Student: The target is an orphan protein from Vibrio, or possibly one domain of it.

Target sequence: MTAIYQLMELPEDFRTISLNVMSLASMLNGVNFNELRKQPTSNISLQPYWSDNVSCSSKEVLGENTSIPDIFVWLRTYLVLSSEAAKILSPYLESKGELLPIRVDDEPMYIFNCLQFGKEDLELCAKRYLNGIEDGYDTLAFDQDDVSEKLVFKSRLVGPTLFVTDEFKSLCESHKFKGLRFEPNLLAVF

Starting minibinder, 64 residues: MTLKERAREKFKEYLEQQEPIETEEELFQLLEQFISGIAPPSYVRVILEEFDTEDILEVWREVQ

A model of the two together, with the target as the first chain:
């Protein structure tokens, strides 16, 4: 049985990118804002719309004098990677989604658009109820046979935040990539 | 009350805590912030799957 983690950001330690979905839509070709904001659940490929014009600056989040990390979560459902991290991780990620080129402060980086979902184990998942009315989940679990080799995936059940296997965590740690928090509480919000 | 109705109510409460929203661009930037950093994952899924642009605009009209 492999451990599964939710990928979360480190806002006190690292910078993020200064890019919103409306601006991104204006830089792409043939996808509008509403289609793009729904992409995490519609799971459309972004490659057909991608352009050479995607650029943005970085910004601090909660820290001071912080730097852009090797790999980080953007908008819950995407990863942003340095060129070095993308080069190293590409053989593992290219079958799981798309690495889409951007420039951040004029340096090449990549957005990873995850295009696969992990199958949840509905027998182990527990819905939460408030006064007899459904209110999300108390427990989220994935089918081990389904997710054991997926490395990175989304959930159709709770929302398209990113989940990873322990293998993905170990891969990042072996290369000393900074920027990700591997959260064992799959339902954590912060 | 459905999960959709709860998500709508939470988004409305979030907008009520903000400074007055003057443009659609500002509204959708606030939606992005709510989705990315505030809402529980199940509410995010519902907003992405079940809310059209008009649904978001209706919430905005109610807080003005």
């Amino acid at each position: 049985m492999t451990a599964i983690y939710q990928l979360m950001e480190l806002p006190e330690d690292f910078r993020t990118i200064s890019l919103n979905v409306m601006s991104l839509a204006s830089m792409l070709n043939g996808v509008n804002f509403n289609e793009l904001r729904k992409q995490p659940t519609s799971n459309i490929s972004l490659q057909p719309y991608w352009s050479d014009n995607v650029s943005c600056s970085s910004k601090e989040v909660l820290g001071e004098n912080t730097s852009i990390p090797d790999i980080f979560v953007w908008l819950r459902t995407y990863l942003v990677l340095s060129s070095e991290a993308a080069k190293i991780l590409s053989p593992y990620l290219e079958s799981k989604g798309e690495l889409l080129p951007i420039r951040v402060d004029d340096e090449p980086m990549y957005i990873f658009n995850c295009l696969q979902f992990g199958k949840e184990d509905l027998e182990l998942c527990a819905k939460r109820y408030l006064n007899g009315i459904e209110d999300g989940y108390d427990t989220l679990a994935f089918d081990q046979d389904d997710v054991s080799e997926k490395l990175v995936f989304k959930s159709r059940l709770v929302g398209p935040t990113l989940f990873v296997t322990d293998e993905f965590k170990s891969l990042c740690e072996s290369h000393k990539f900074k920027g990700l928090r591997f959260e064992p509480n799959l339902l954590a919000v912060f | 009350m459905t999960l959709k109705e709860r998500a709508r109510e939470k988004f409305k409460e979030y907008l009520e805590q903000q400074e007055p929203i003057e443009t659609e661009e500002e509204l959708f930037q606030l939606l992005e912030q709510f989705i990315s950093g505030i809402a529980p994952p199940s509410y995010v899924r519902v907003i992405l799957e079940e809310f059209d642009t008009e649904d978001i605009l209706e919430v905005w009209r109610e807080v003005q």

What does the site look like?

Tutor: It spans the target's helical residues, including Val21, Met22, Phe33, Arg37, Lys38 and Thr41, a strand bearing Asp135, and loops around Arg76 and Ser155 to Pro160. These structures and outcomes are all computed predictions, with no binding measured.

Student: Each candidate changes the incumbent, the best binder so far. What about Glu49Arg? This helix 3 glutamate rests on the target's Thr41.

Tutor: It is computed to be strongly unfavorable. No reliable pose emerges, perhaps because another positive charge suits this basic surface poorly.

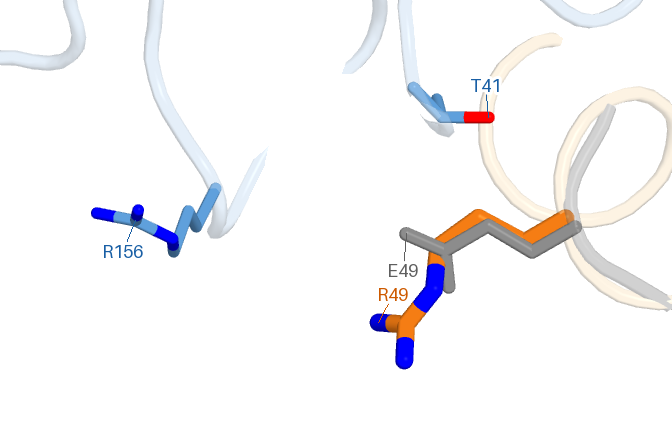
Glu49Arg near target Thr41 and Arg156, with the old side chain gray, the new one orange and target residues blue. Each close-up shows one of several predicted models, with close polar atoms joined by dashes; the text counts only contacts that most of the models share.

Student: And Arg45Thr, also in helix 3? The arginine hydrogen-bonds to the target's Leu157 backbone and lies against Val158 and Gly159.

Tutor: That is computed to be unfavorable. Threonine makes just a hydrogen bond to the Gly159 backbone, and is probably too short to cover the loop.

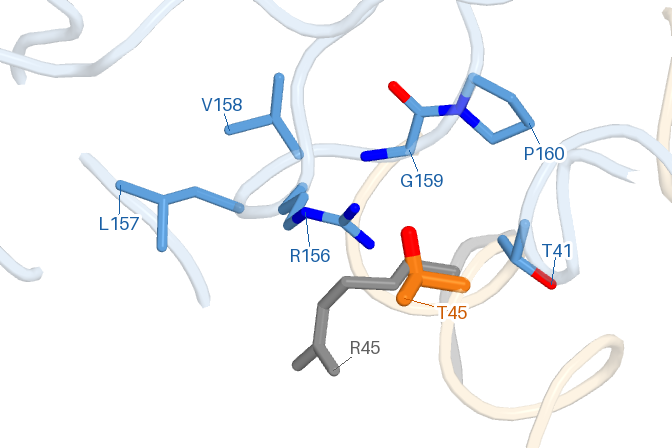
Arg45Thr beside target Thr41 and Arg156 to Pro160.

Student: Leu48Glu? This helix 3 leucine touches the target's Pro40, Thr41 and Pro160, and its backbone bonds to Lys38.

Tutor: The change is computed to be unfavorable. Of those partners only Pro160 remains, and binder Ser36 loses its contacts too. A carboxylate likely fits badly between prolines.

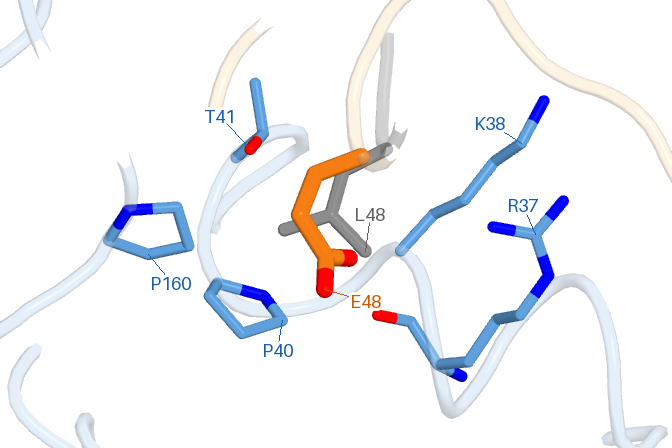
Leu48Glu among target Lys38, Pro40, Thr41 and Pro160.

Student: What if Phe28Trp accompanies Arg45Thr? Phe28, in helix 2, sits against the target's Met22 and Phe33, while Arg45 lines the Leu157 loop.

Tutor: Together they are computed to be strongly unfavorable, with no dependable pose. Tryptophan may be too bulky, but its share is uncertain, since Arg45Thr already hurts alone.

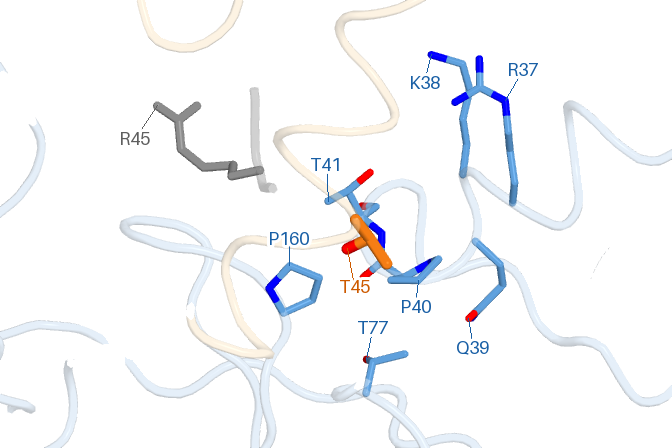
Arg45Thr, with the variant overlaid on the earlier design's pose, near target Pro40, Thr41 and Pro160.

Student: Arg6Tyr with Phe51Gln? Arg6, in helix 1, forms a salt bridge with the target's Asp135 and bonds to the Leu130 and Glu134 backbones. Phe51, in a loop, bonds through its backbone to target Arg37 and Lys38.

Tutor: This pair is also computed to be strongly unfavorable, and its placement is uncertain. Losing the salt bridge could explain that, though neither change is isolated.

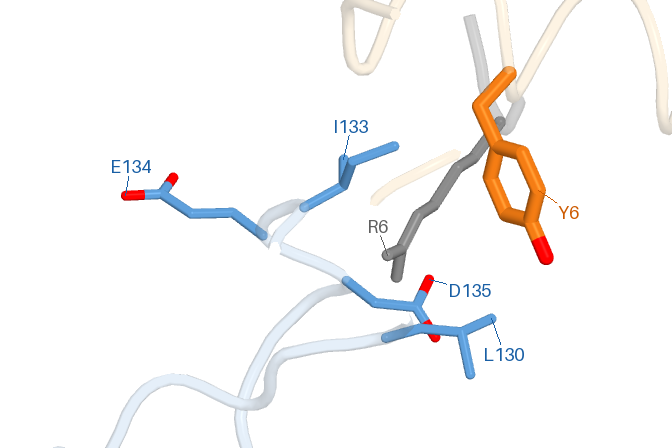
Arg6Tyr near target Leu130, Ile133, Glu134 and Asp135.

Student: Thr53Asn, in helix 4? The threonine hydrogen-bonds to the target's Asn34.

Tutor: It is computed to be strongly favorable and becomes the incumbent. Asparagine nestles against target Phe33 and Asn34 and hydrogen-bonds to Arg37, so its amide apparently reaches further along that helix. Binder Leu3 also gains contact with Asp135.

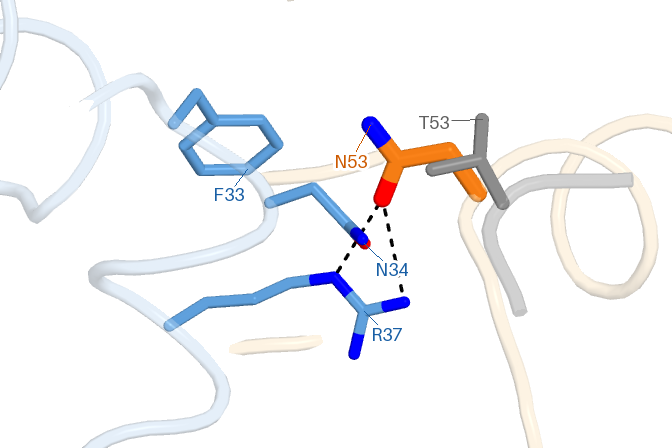
Thr53Asn with target Phe33, Asn34 and Arg37.

Student: Ser42Arg? This helix 3 serine now only grazes the target's Gly136, Tyr137, Val158 and Gly159.

Tutor: The computed effect is neutral, so the incumbent stays. Arginine forms a salt bridge with target Asp135, but approaches the like-charged Arg128, and binder Pro41 loses contacts. Gains and losses may cancel.

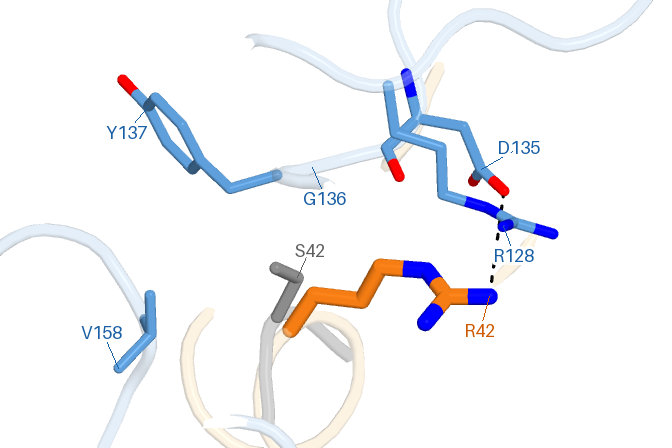
Ser42Arg near target Arg128, Asp135, Gly136 and Val158.

Student: And Ser42Asn, replacing the same lightly engaged serine?

Tutor: Again computed to be neutral, and not kept. Asparagine meets target Gly136 while binder Pro41 loses Val158. The position seems tolerant but offers little.

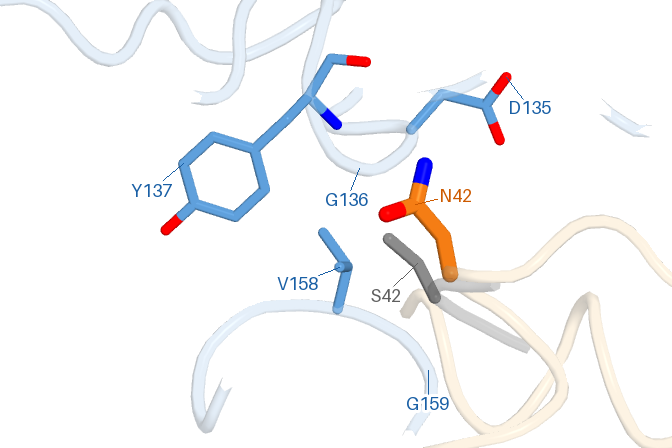
Ser42Asn near target Asp135, Gly136, Tyr137 and Val158.

Student: Gly37Tyr, in helix 2? The glycine merely brushes the target's Arg76 and Val189.

Tutor: This one is computed to be favorable and is carried forward. Tyrosine leans on target Glu9 and hydrogen-bonds to it, while binder Phe28 gains target Arg37 and binder Pro41 gains Leu187. The long side chain probably helps by reaching a partner glycine cannot.

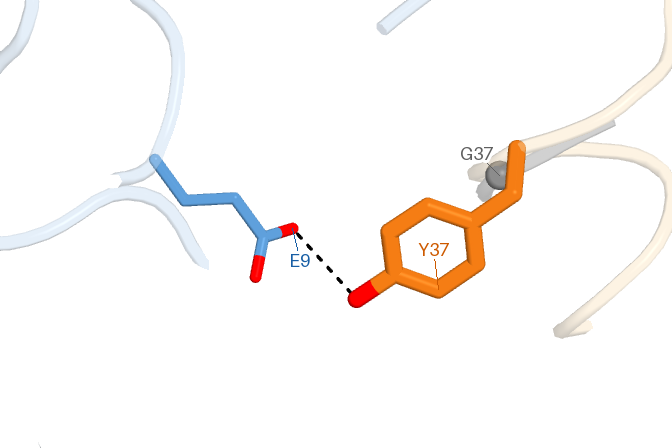
Gly37Tyr beside target Glu9.

Student: Leu3Arg with Ile38Val? Leu3, in helix 1, touches the target's Asp135, and Ile38, in helix 2, skims Val189.

Tutor: The combination is computed to be strongly unfavorable. Arg3 finds no lasting partner despite the nearby aspartate, Val38 stays marginal, and the new Phe28 and Pro41 contacts disappear. Either change could be responsible.

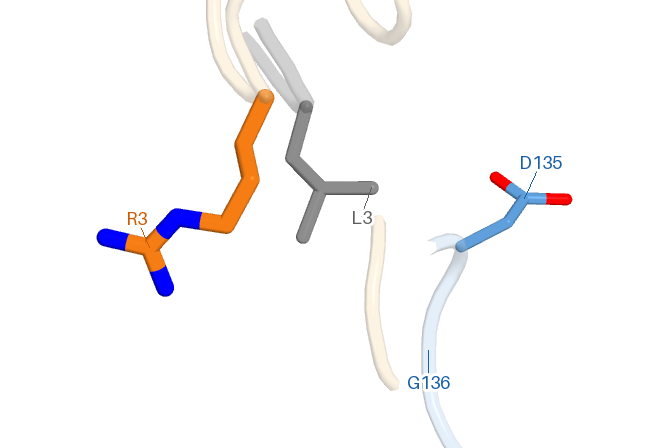
Leu3Arg near target Asp135 and Gly136.

Student: Glu32Val with Glu49Gln? Glu32, in helix 2, contacts the target's Asn20 and Val21 and bonds to the Val21 backbone. Glu49 touches target Thr41, and its backbone bonds to Lys38.

Tutor: Strongly unfavorable is the computed result. Valine cannot make the side-chain hydrogen bond and hardly reaches Val21, while glutamine keeps Thr41 but loses Lys38. Both remove negative charge, which may matter, but their effects cannot be separated.

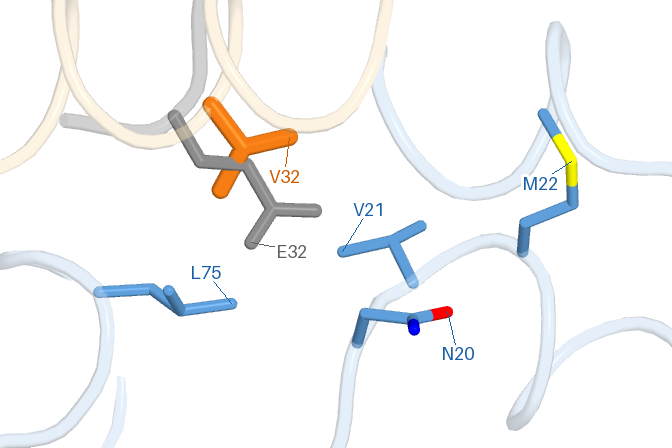
Glu32Val near target Asn20, Val21, Met22 and Leu75.

Student: Val44Ala with Phe51Met? Val44, in helix 3, makes slight contact with the target's Arg76 and Pro160. Phe51 has its backbone bonds to target Arg37 and Lys38.

Tutor: They are computed to be favorable, and both join the incumbent. Alanine remains peripheral and methionine keeps the same bonds, so the contacts explain neither the gain nor which change supplies it.

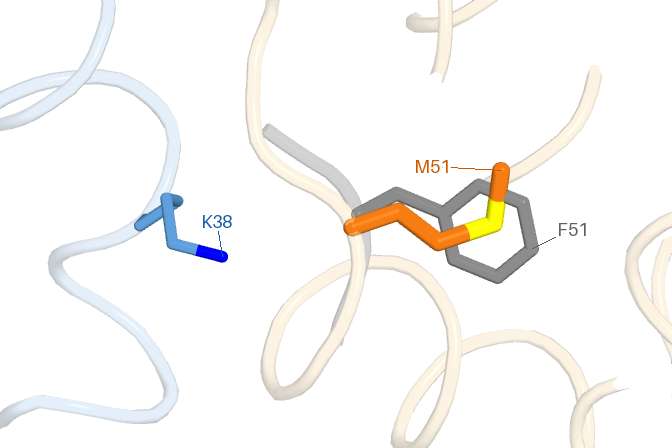
Phe51Met beside target Lys38.

Student: Phe28Asn with Leu48Asp? Phe28 now touches the target's Met22, Phe33 and Arg37, and Leu48 still covers Pro40, Thr41 and Pro160.

Tutor: That candidate is computed to be strongly unfavorable. Asn28 keeps Met22 and Phe33. Asp48 gains a salt bridge with target Arg37 but gives up its packing, and binder Tyr37 loses Glu9. One ion pair probably cannot replace two hydrophobic side chains.

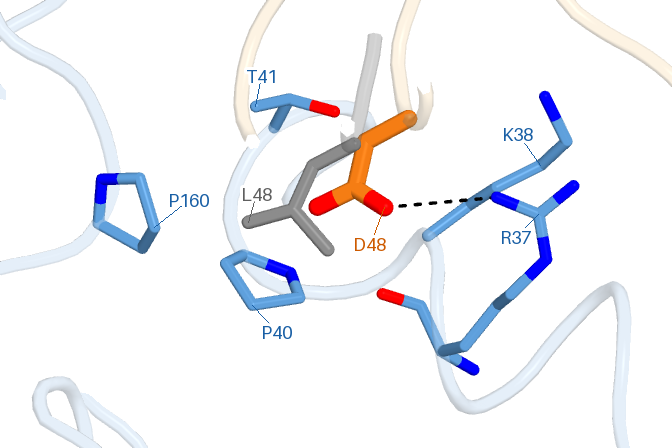
Leu48Asp among target Arg37, Lys38, Pro40, Thr41 and Pro160.

Student: What about Phe28Glu alone, where the ring meets those same three target residues?

Tutor: By itself it is computed to be strongly unfavorable. Glutamate still touches Met22 and Phe33 but not target Arg37, and binder Asn53 loses its bond to that arginine. Placing charge against these nonpolar residues is likely costly.

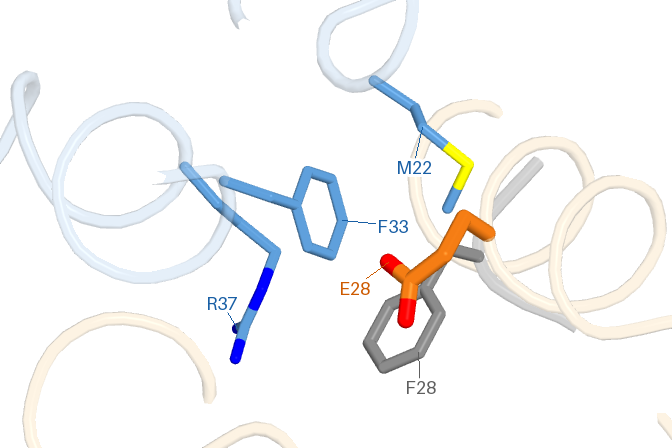
Phe28Glu with target Met22, Phe33 and Arg37.

Student: Glu32Asp with Ser36Asp? Glu32 holds the target's Asn20 and Val21, and Ser36, also in helix 2, touches Arg76 with a backbone hydrogen bond.

Tutor: The two are computed to be strongly unfavorable. Asp32 scarcely reaches Val21, and Asp36 touches Arg76 without that bond or a salt bridge. As with Val32, shortness may be the problem at position 32, though neither replacement appears alone.

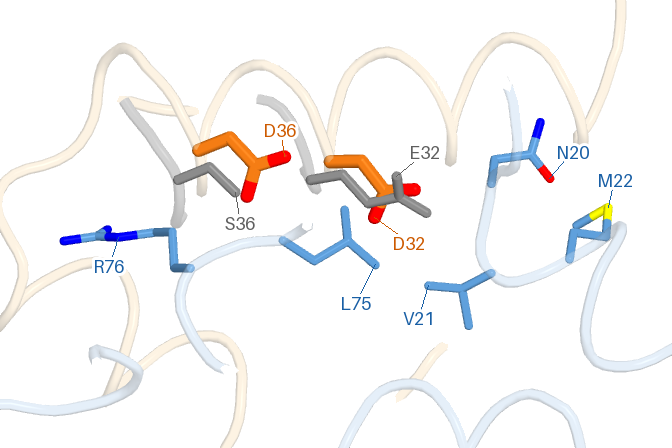
Ser36Asp and Glu32Asp near target Asn20, Val21, Leu75 and Arg76.

Student: Which design is best overall?

Tutor: The one carrying Gly37Tyr, Val44Ala, Phe51Met and Thr53Asn. It is computed to be strongly favorable relative to the start, with a confidently predicted interface.

Final sequence: MTLKERAREKFKEYLEQQEPIETEEELFQLLEQFISYIAPPSYARVILEEMDNEDILEVWREVQ

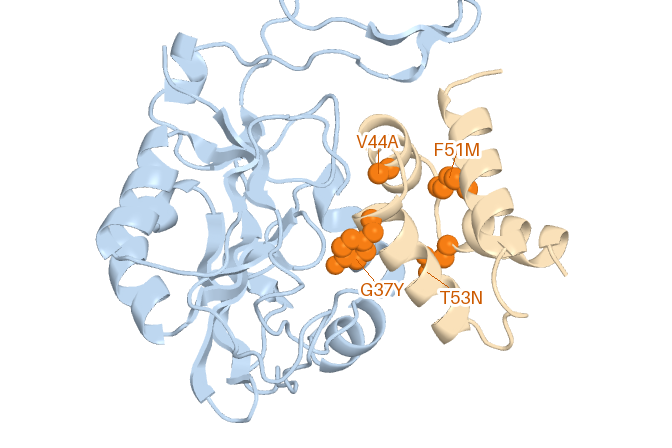
The final complex, with the target pale blue, the binder pale orange and side chains differing from the start as orange spheres.

Student: So what does this target want from a binder?

Tutor: The predictions favor hydrophobic side chains at binder positions 28 and 48: phenylalanine against the target's Met22 and Phe33, and leucine against Pro40 and Pro160. They favor a long Arg45 along the Leu157 loop, an Asn53 amide reaching target Arg37, and Tyr37 reaching Glu9. Paired changes suggest, less firmly, keeping Arg6 for the target's Asp135 and Glu32 for the Val21 backbone. Position 51 bonds through its backbone and accepts methionine, and position 42 appears tolerant.

The predictions argue against acids at 28 or 48, arginine in place of Glu49, and shortening Arg45. A new salt bridge is no assurance of a gain when packing is lost along with it.